# Designing a nanobody against TRM112 homolog A

The target is multifunctional methyltransferase subunit TRM112 homolog A.

Target sequence: MRLITHNMLSCNIKGVTSGFPLRIEAGNVIEKEVDFNPDFIRHMFAKIEWKALVEGARSMGYAELPEESPDAAVLKSDEPFLKKLHHALLELHLEEGALVCPETGRKFPVNKGIPNMLLHEDEV

Starting nanobody, numbered sequentially rather than by an antibody scheme: QLQLVESGGGLVQAGGSMRLSCAASRNIDFFSVGWHRQAPGKQRELVAKIVFEIINYADSVKGRFTISRDNTKNTVYLQMNSLKVEDTAVYYCAALDLLTELDYWGQGTQVTVSS

Computed backbone of the complex, before any changes:
């Protein structure tokens, strides 16, 4: 599971109102190269929840993102920053671990890089 | 510009298995990719979709069909198990460019499930 995916995931248990972001319990994290596409990274920056990304990245061992979201105008001229964002979003893989609902503590396992977000019968 | 070419369709007995392939003309990492189907006289419906590590299935195929992709081959697969006569349709590969929001569609492949 990559952080671009983590930023899109929430706990959908019935009655949960604060199910985002999911807390990452990292068991095994690997790095894989992805071809750099700055236009895609700029496009995705406008759609991501920044604080969730920074927190998720730290949970996966990457601490080079700033706490405060930079201005979109900075992204047009700061290629080194775009590469850090690209690395965090697309090149860190949670292979084994869990995603934890911050409200209920329900754990969603991650195995072989795939999160299992299935709800139990009593959770719907 | 993206071209999608489906393969693997044909005739299969009920309870059988079949694997569809969709070859893309270029890298599809930044696309929402999936399979739709259209049975005679019905509207086209989503069967399965993959965006990064997020996978969605229609309820009618959940547990029987599996979507996957091989980024090194620019190919998306649909493994269809426990096939039913109701699965008879033309199956289309589709891709949405997450940057431009342009849709791309294959020509479709016929799947026929006989009783």
């Amino acid at each position: 599971m990559r952080l671009i995916t983590h930023n899109m995931l929430s706990c959908n248990i019935k009655g949960v109102t604060s199910g985002f972001p999911l807390r990452i319990e990292a068991g095994n994290v690997i790095e894989k190269e992805v071809d750099f596409n700055p236009d895609f990274i700029r496009h995705m920056f406008a759609k991501i929840e920044w604080k969730a990304l920074v927190e998720g990245a730290r949970s996966m061992g990457y601490a080079e993102l700033p706490e405060e979201s930079p201005d979109a105008a900075v992204l047009k001229s700061d290629e080194p920053f775009l590469k850090k964002l690209h690395h965090a979003l697309l090149e860190l893989h949670l292979e084994e671990g869990a995603l934890v609902c911050p409200e209920t503590g329900r754990k969603f396992p991650v195995n072989k890089g795939i999160p299992n977000m299935l709800l139990h019968e009593d959770e719907v | 510009q993206l071209q999608l070419v489906e393969s693997g369709g044909g005739l299969v007995q009920a309870g059988g298995s079949m694997r569809l392939s969709c070859a893309a003309s270029r890298n599809i990492d930044f696309f929402s990719v999936g399979w739709h189907r259209q049975a005679p006289g019905k509207q086209r419906e989503l069967v399965a979709k993959i965006v990064f590590e997020i996978i969605n299935y229609a309820d009618s195929v959940k547990g029987r069909f599996t979507i996957s992709r091989d980024n090194t081959k620019n190919t998306v697969y649909l493994q269809m198990n426990s096939l039913k006569v109701e699965d008879t349709a033309v199956y289309y590969c589709a891709a949405l460019d997450l940057l431009t929001e342009l849709d791309y569609w294959g020509q479709g492949t016929q799947v026929t499930v006989s009783s």

All structures and binding effects described here are computational predictions, not laboratory measurements.

## CDR2 and the neighbouring loops

Round 1 changes V to R at binder position 51, in CDR2, where the valine has no stable contact with the target. The predicted effect on binding is favorable, and the variant becomes the incumbent, the design on which further edits are made. R51 only grazes target M8, but binder E53 and I55 now meet target I114, and binder L99 reaches target F40. The benefit may therefore be indirect, arising from how the loops settle.

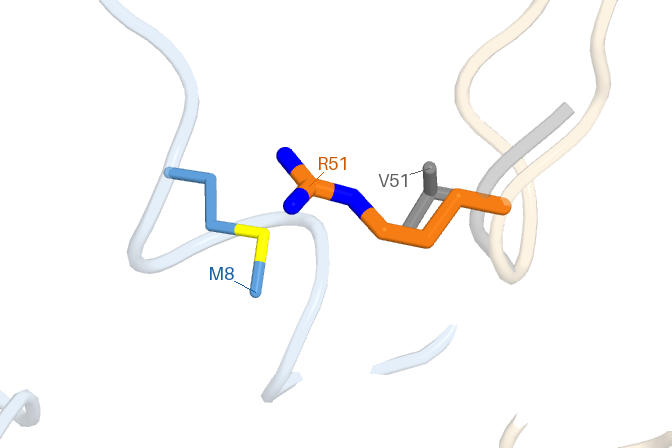
V to R at position 51 beside target M8, with the old side chain in gray, the new one in orange and the target in blue. Each close-up shows one of several predicted models, with close polar atoms joined by dashes; some don't hold up in repeat predictions, and the text doesn't count them.

Round 2 pairs I to L at position 54 with L to W at position 98, in CDR3. I54 rests against target T5 and M8, while L98 has a backbone hydrogen bond to target H43. When both edits enter the incumbent, predicted binding is greatly weakened, and neither is kept. L54 retains those neighbours and adds target L9, while W98 trades the hydrogen bond for contact with target M8, F40 and M44. Elsewhere, binder F52 loses target L90 and binder I55 loses target I114, suggesting that the new packing displaces the old.

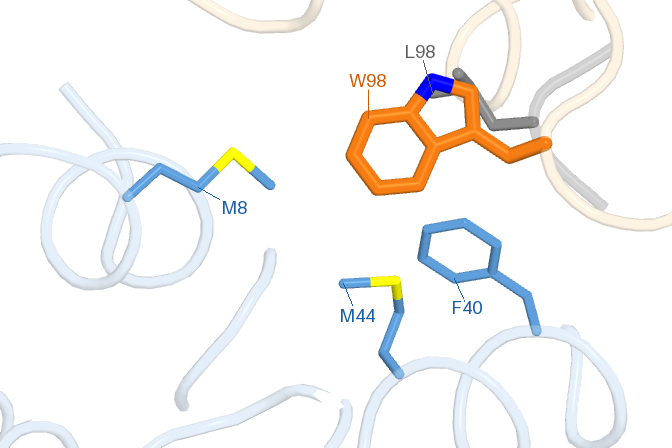
L to W at position 98, with target M8, F40 and M44.

Round 3 combines F to L at position 52 with I to T at position 54. F52 lies against the hydrophobic target residues I4, F40 and L90, and I54 against T5 and M8. My reading of the prediction is a large loss in affinity, so the incumbent stands. The variant cannot be placed reliably on the target. Both edits remove nonpolar surface that plausibly anchors CDR2, although their effects cannot be separated.

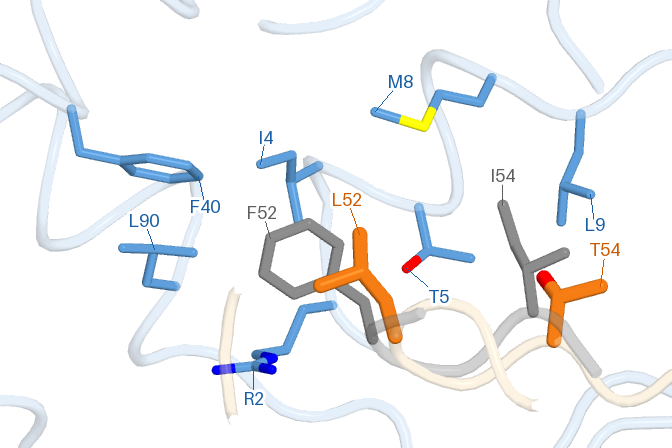
F to L at position 52 and I to T at position 54, with target residues including I4, T5, M8, F40 and L90.

Round 4 changes F to L at position 30, in CDR1, where the ring touches target V34, N37, F40 and L90. The edit is computed to be favorable and is carried forward. L30 keeps F40 and L90 but gives up V34 and N37. A smaller hydrophobic side chain may fit this patch more comfortably, even though it touches less of the target.

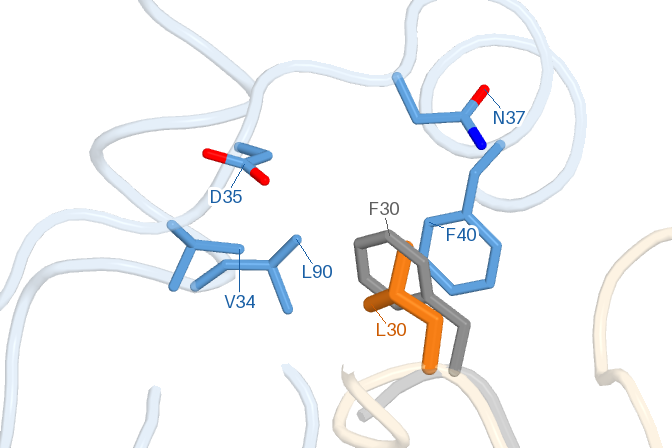
F to L at position 30, with target V34, D35, N37, F40 and L90.

Round 5 changes N to D at position 56, a CDR2 site with no persistent target partner. When this edit is introduced, modelled binding is essentially unchanged, and the incumbent retains N56. The aspartate also finds no partner, which probably explains why the added charge matters little.

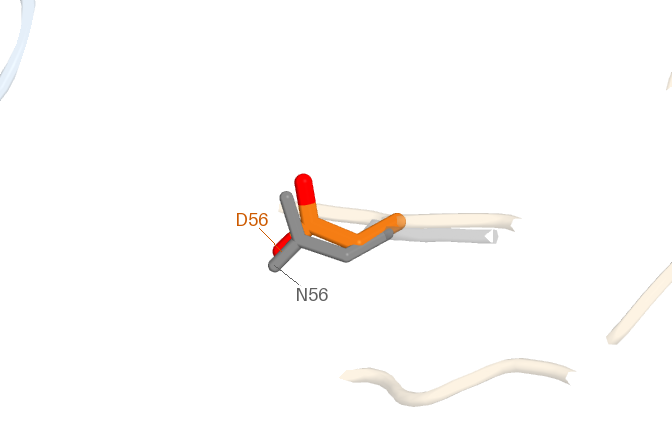
N to D at position 56, with no target residue near enough to be drawn.

## The target's N terminus

Round 6 changes E to I at position 53, in CDR2. E53 sits against target M1, R2, T5 and I114, forms a salt bridge with R2, and hydrogen bonds to T5 and the backbone of R2. I read the prediction as a large loss in affinity, and the edit is dropped. No dependable binding arrangement emerges, probably because an isoleucine side chain supplies neither the charge nor the hydrogen bond acceptors of a carboxylate.

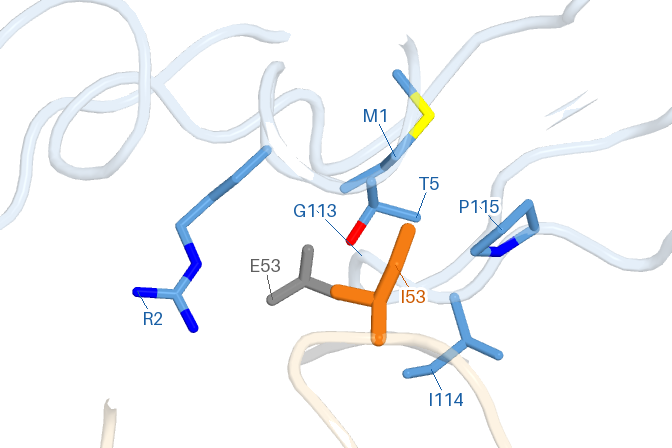
E to I at position 53, overlaid on the earlier design's pose, with target residues including M1, R2, T5 and I114.

Round 7 joins F to Y at position 52 with E to S at position 53. These sites face the target's I4, F40 and L90 patch and its N terminus, respectively. The predicted effect is strongly unfavorable, and the pair is discarded. The variant's placement is uncertain. Serine is presumably too short and too neutral to replace glutamate, and the tyrosine hydroxyl may be costly to bury, but neither effect is isolated.

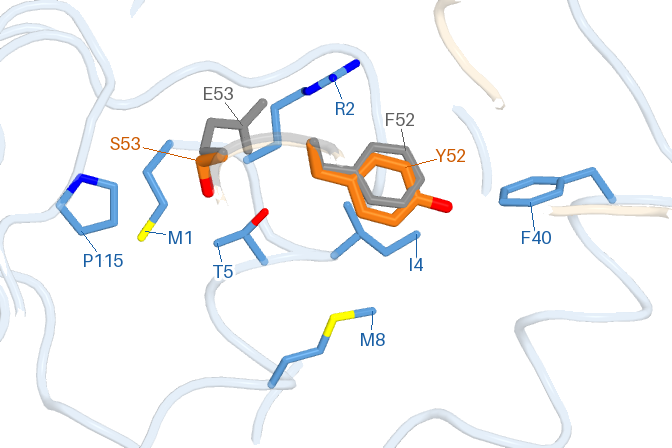
F to Y at position 52 and E to S at position 53, overlaid on the earlier design's pose, near target R2, I4, T5 and F40.

Round 8 changes R to D at position 51, where the arginine brushes target M8. With this edit in the incumbent, computed binding is much weaker, so R51 stays. D51 makes only glancing contact with target T5. Such marginal contacts do not explain the size of the loss, though an acid close to binder E53 might disturb the loop.

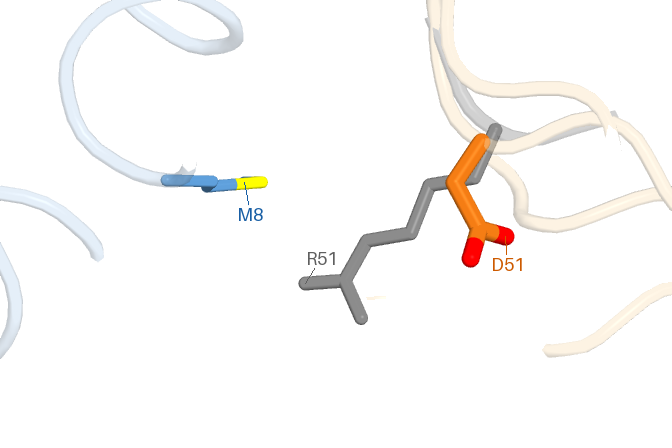
R to D at position 51, with target M8.

## The surface around target F40

Round 9 changes L to W at position 99, in CDR3, where the leucine lies against the helical target residues D39, F40 and H43. The prediction points to a loss in affinity, and L99 is retained. W99 holds D39 and H43 but loses F40, as does binder F52. The bulky indole may keep both loops from closing around that ring.

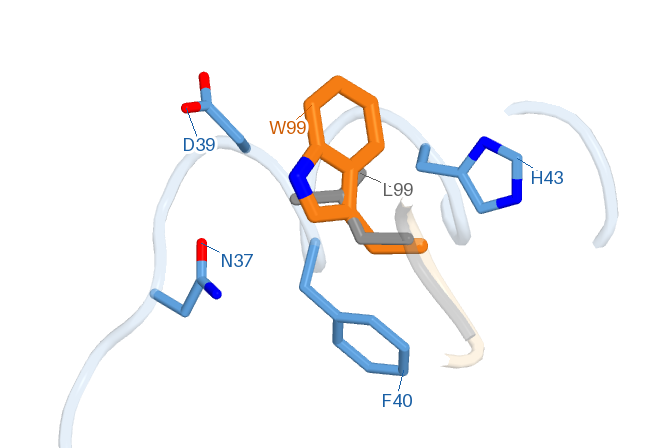
L to W at position 99, with target N37, D39, F40 and H43.

Round 10 alters CDR1 with D to R at position 29 and L to Y at position 30. In the incumbent, D29 forms a salt bridge with target R2, and L30 touches target F40 and L90. The pair is predicted to be strongly unfavorable and is set aside. The modelled complex has no well-defined geometry. Repulsion from R2 and crowding by a restored aromatic ring are both plausible causes.

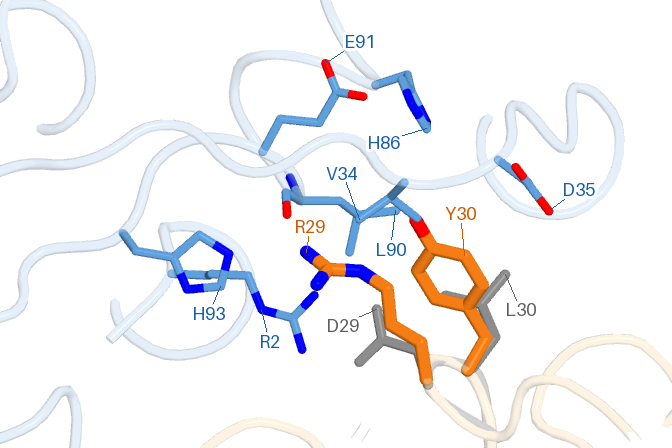
D to R at position 29 and L to Y at position 30, overlaid on the earlier design's pose, near target R2, V34 and L90.

Round 11 changes L to T at position 98, whose contact is the backbone hydrogen bond to target H43. When threonine is introduced, expected binding stays about the same, and the incumbent keeps L98. T98 only skims target F40 and H43, and the neutral result suggests that the leucine side chain contributes little.

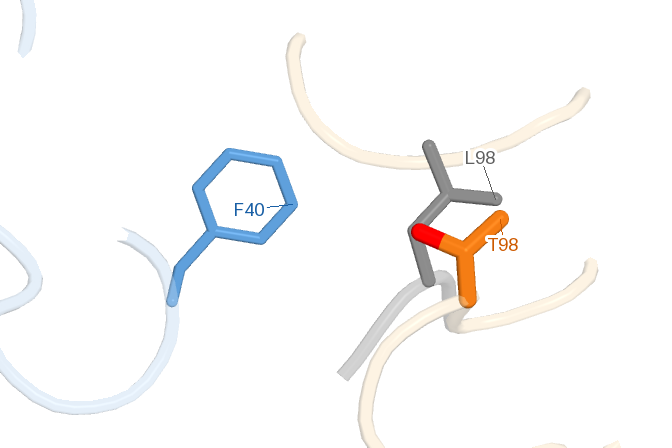
L to T at position 98, with target F40.

## The polar site at target R2 and T5

Round 12 combines F to L at position 52 with E to H at position 53, replacing the ring that meets target I4, F40 and L90 and the acid that engages R2 and T5. My reading is a large predicted loss in affinity, and neither edit survives. Again the binder has no trustworthy placement. Histidine cannot reproduce the salt bridge and leucine may underfill the hydrophobic patch, so either could be responsible.

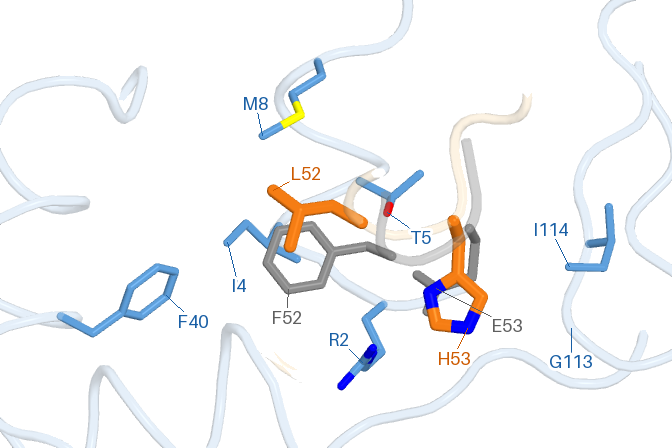
F to L at position 52 and E to H at position 53, overlaid on the earlier design's pose, near target R2, I4, T5 and F40.

Round 13 changes E to D at position 53, shortening the acid that contacts target M1, R2, T5 and I114. The computed effect is strongly unfavorable, and E53 remains. D53 still touches M1 and T5 and preserves the hydrogen bonds, but it loses the R2 salt bridge and the contact with I114. Negative charge alone thus seems insufficient without the reach of glutamate's extra methylene.

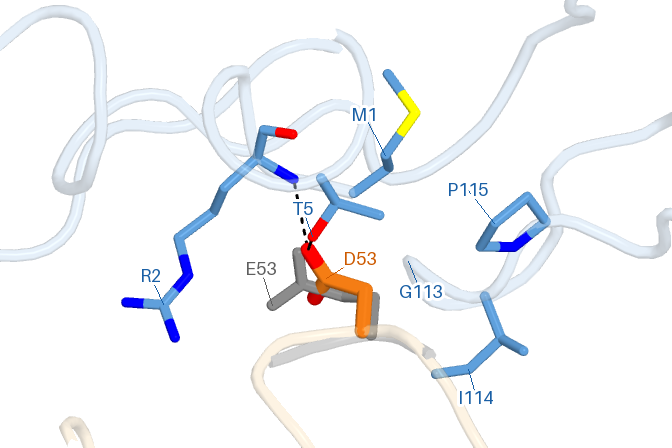
E to D at position 53, with target residues including M1, R2, T5 and I114.

Round 14 changes E to R at position 53, reversing the charge that pairs with target R2. When arginine enters the incumbent, predicted binding falls sharply, and the edit is rejected. No convincing bound orientation is found. A long cation would be expected to repel R2 and could not accept the hydrogen bonds that the carboxylate does.

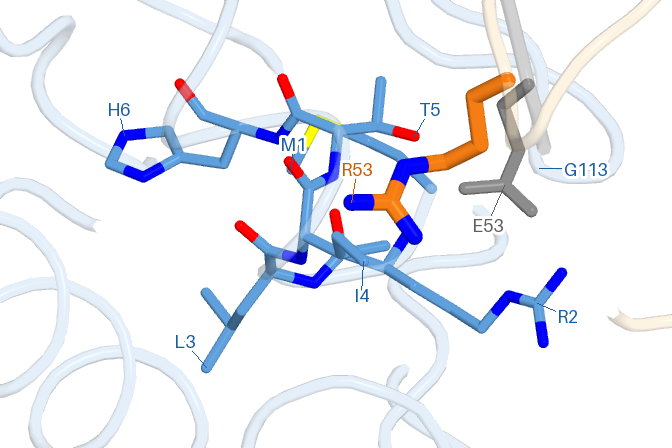
E to R at position 53, overlaid on the earlier design's pose, with target residues including M1, R2 and T5.

## Aliphatic side chains in CDR3 and CDR2

Round 15 changes L to I at position 99, where the leucine spans target D39, F40 and H43. I take the prediction to indicate a loss in affinity, so the leucine stays. I99 keeps only F40, although binder L30 gains target N37. Branching nearer the backbone probably leaves isoleucine less able to extend along the helix.

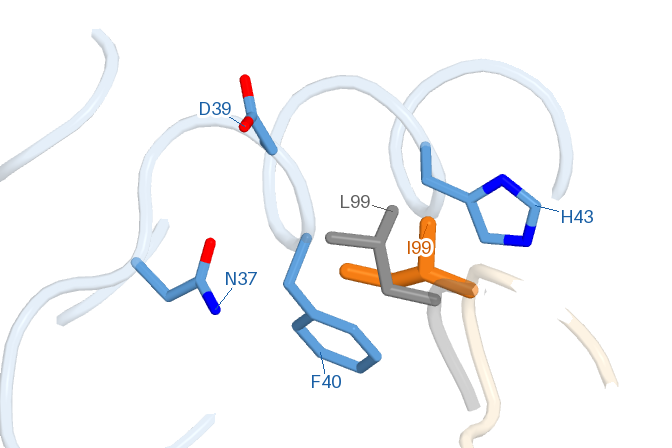
L to I at position 99, with target N37, D39, F40 and H43.

Round 16 couples I to L at position 55, in CDR2, with L to G at position 96, in CDR3. Neither residue has a lasting target contact in the present incumbent. The predicted effect is favorable, and both edits are adopted. L55 rests against target I114, while G96 still has no stable partner. The new hydrophobic contact is a plausible cause, but glycine could also relax CDR3, and neither edit is tested alone.

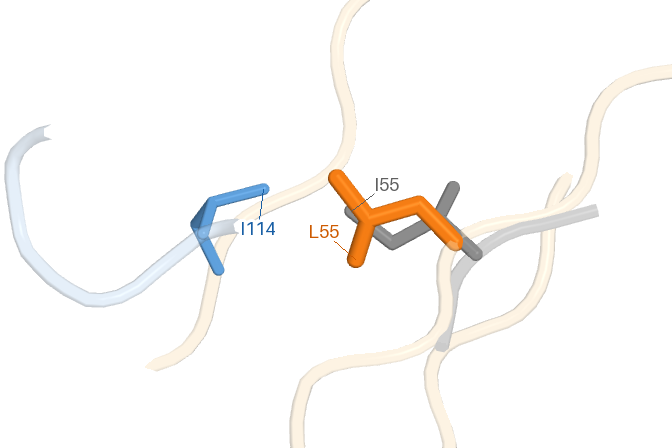
I to L at position 55, with target I114.

## The interface as a whole

The best design overall carries F to L at position 30, V to R at position 51, I to L at position 55 and L to G at position 96. It is predicted to bind far better than the starting nanobody, and its interface is modelled with confidence.

Final sequence: QLQLVESGGGLVQAGGSMRLSCAASRNIDLFSVGWHRQAPGKQRELVAKIRFEILNYADSVKGRFTISRDNTKNTVYLQMNSLKVEDTAVYYCAAGDLLTELDYWGQGTQVTVSS

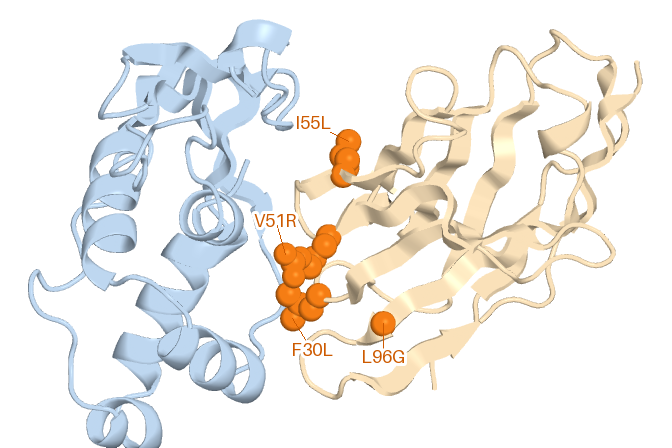
The whole final complex, with the target in pale blue, the binder in pale orange and the side chains that differ from the start as orange spheres.

The predictions most clearly favor glutamate at binder position 53, where it can pair with target R2 while hydrogen bonding to T5 and the R2 backbone. Shortening it, making it hydrophobic or reversing its charge each carries a large computed cost. Binder D29 also pairs with R2, whereas framework R69 remains a nearby like charge whose influence is untested.

Around this polar site, the predictions favor hydrophobic side chains of particular shapes. Binder F52 meets target I4, F40 and L90, and binder I54 meets T5 and M8, although both are varied only alongside other edits. Leucine is preferred to phenylalanine at position 30, against target F40 and L90, and to tryptophan or isoleucine at position 99, against D39, F40 and H43. Arginine is favored at binder position 51 despite little direct contact, and L55 and G96 are favored as a pair. Positions 56 and 98 tolerate aspartate and threonine, respectively. The predictions argue against an acid at position 51, against added bulk near target F40, and against assuming that a chemically similar residue will fit equally well.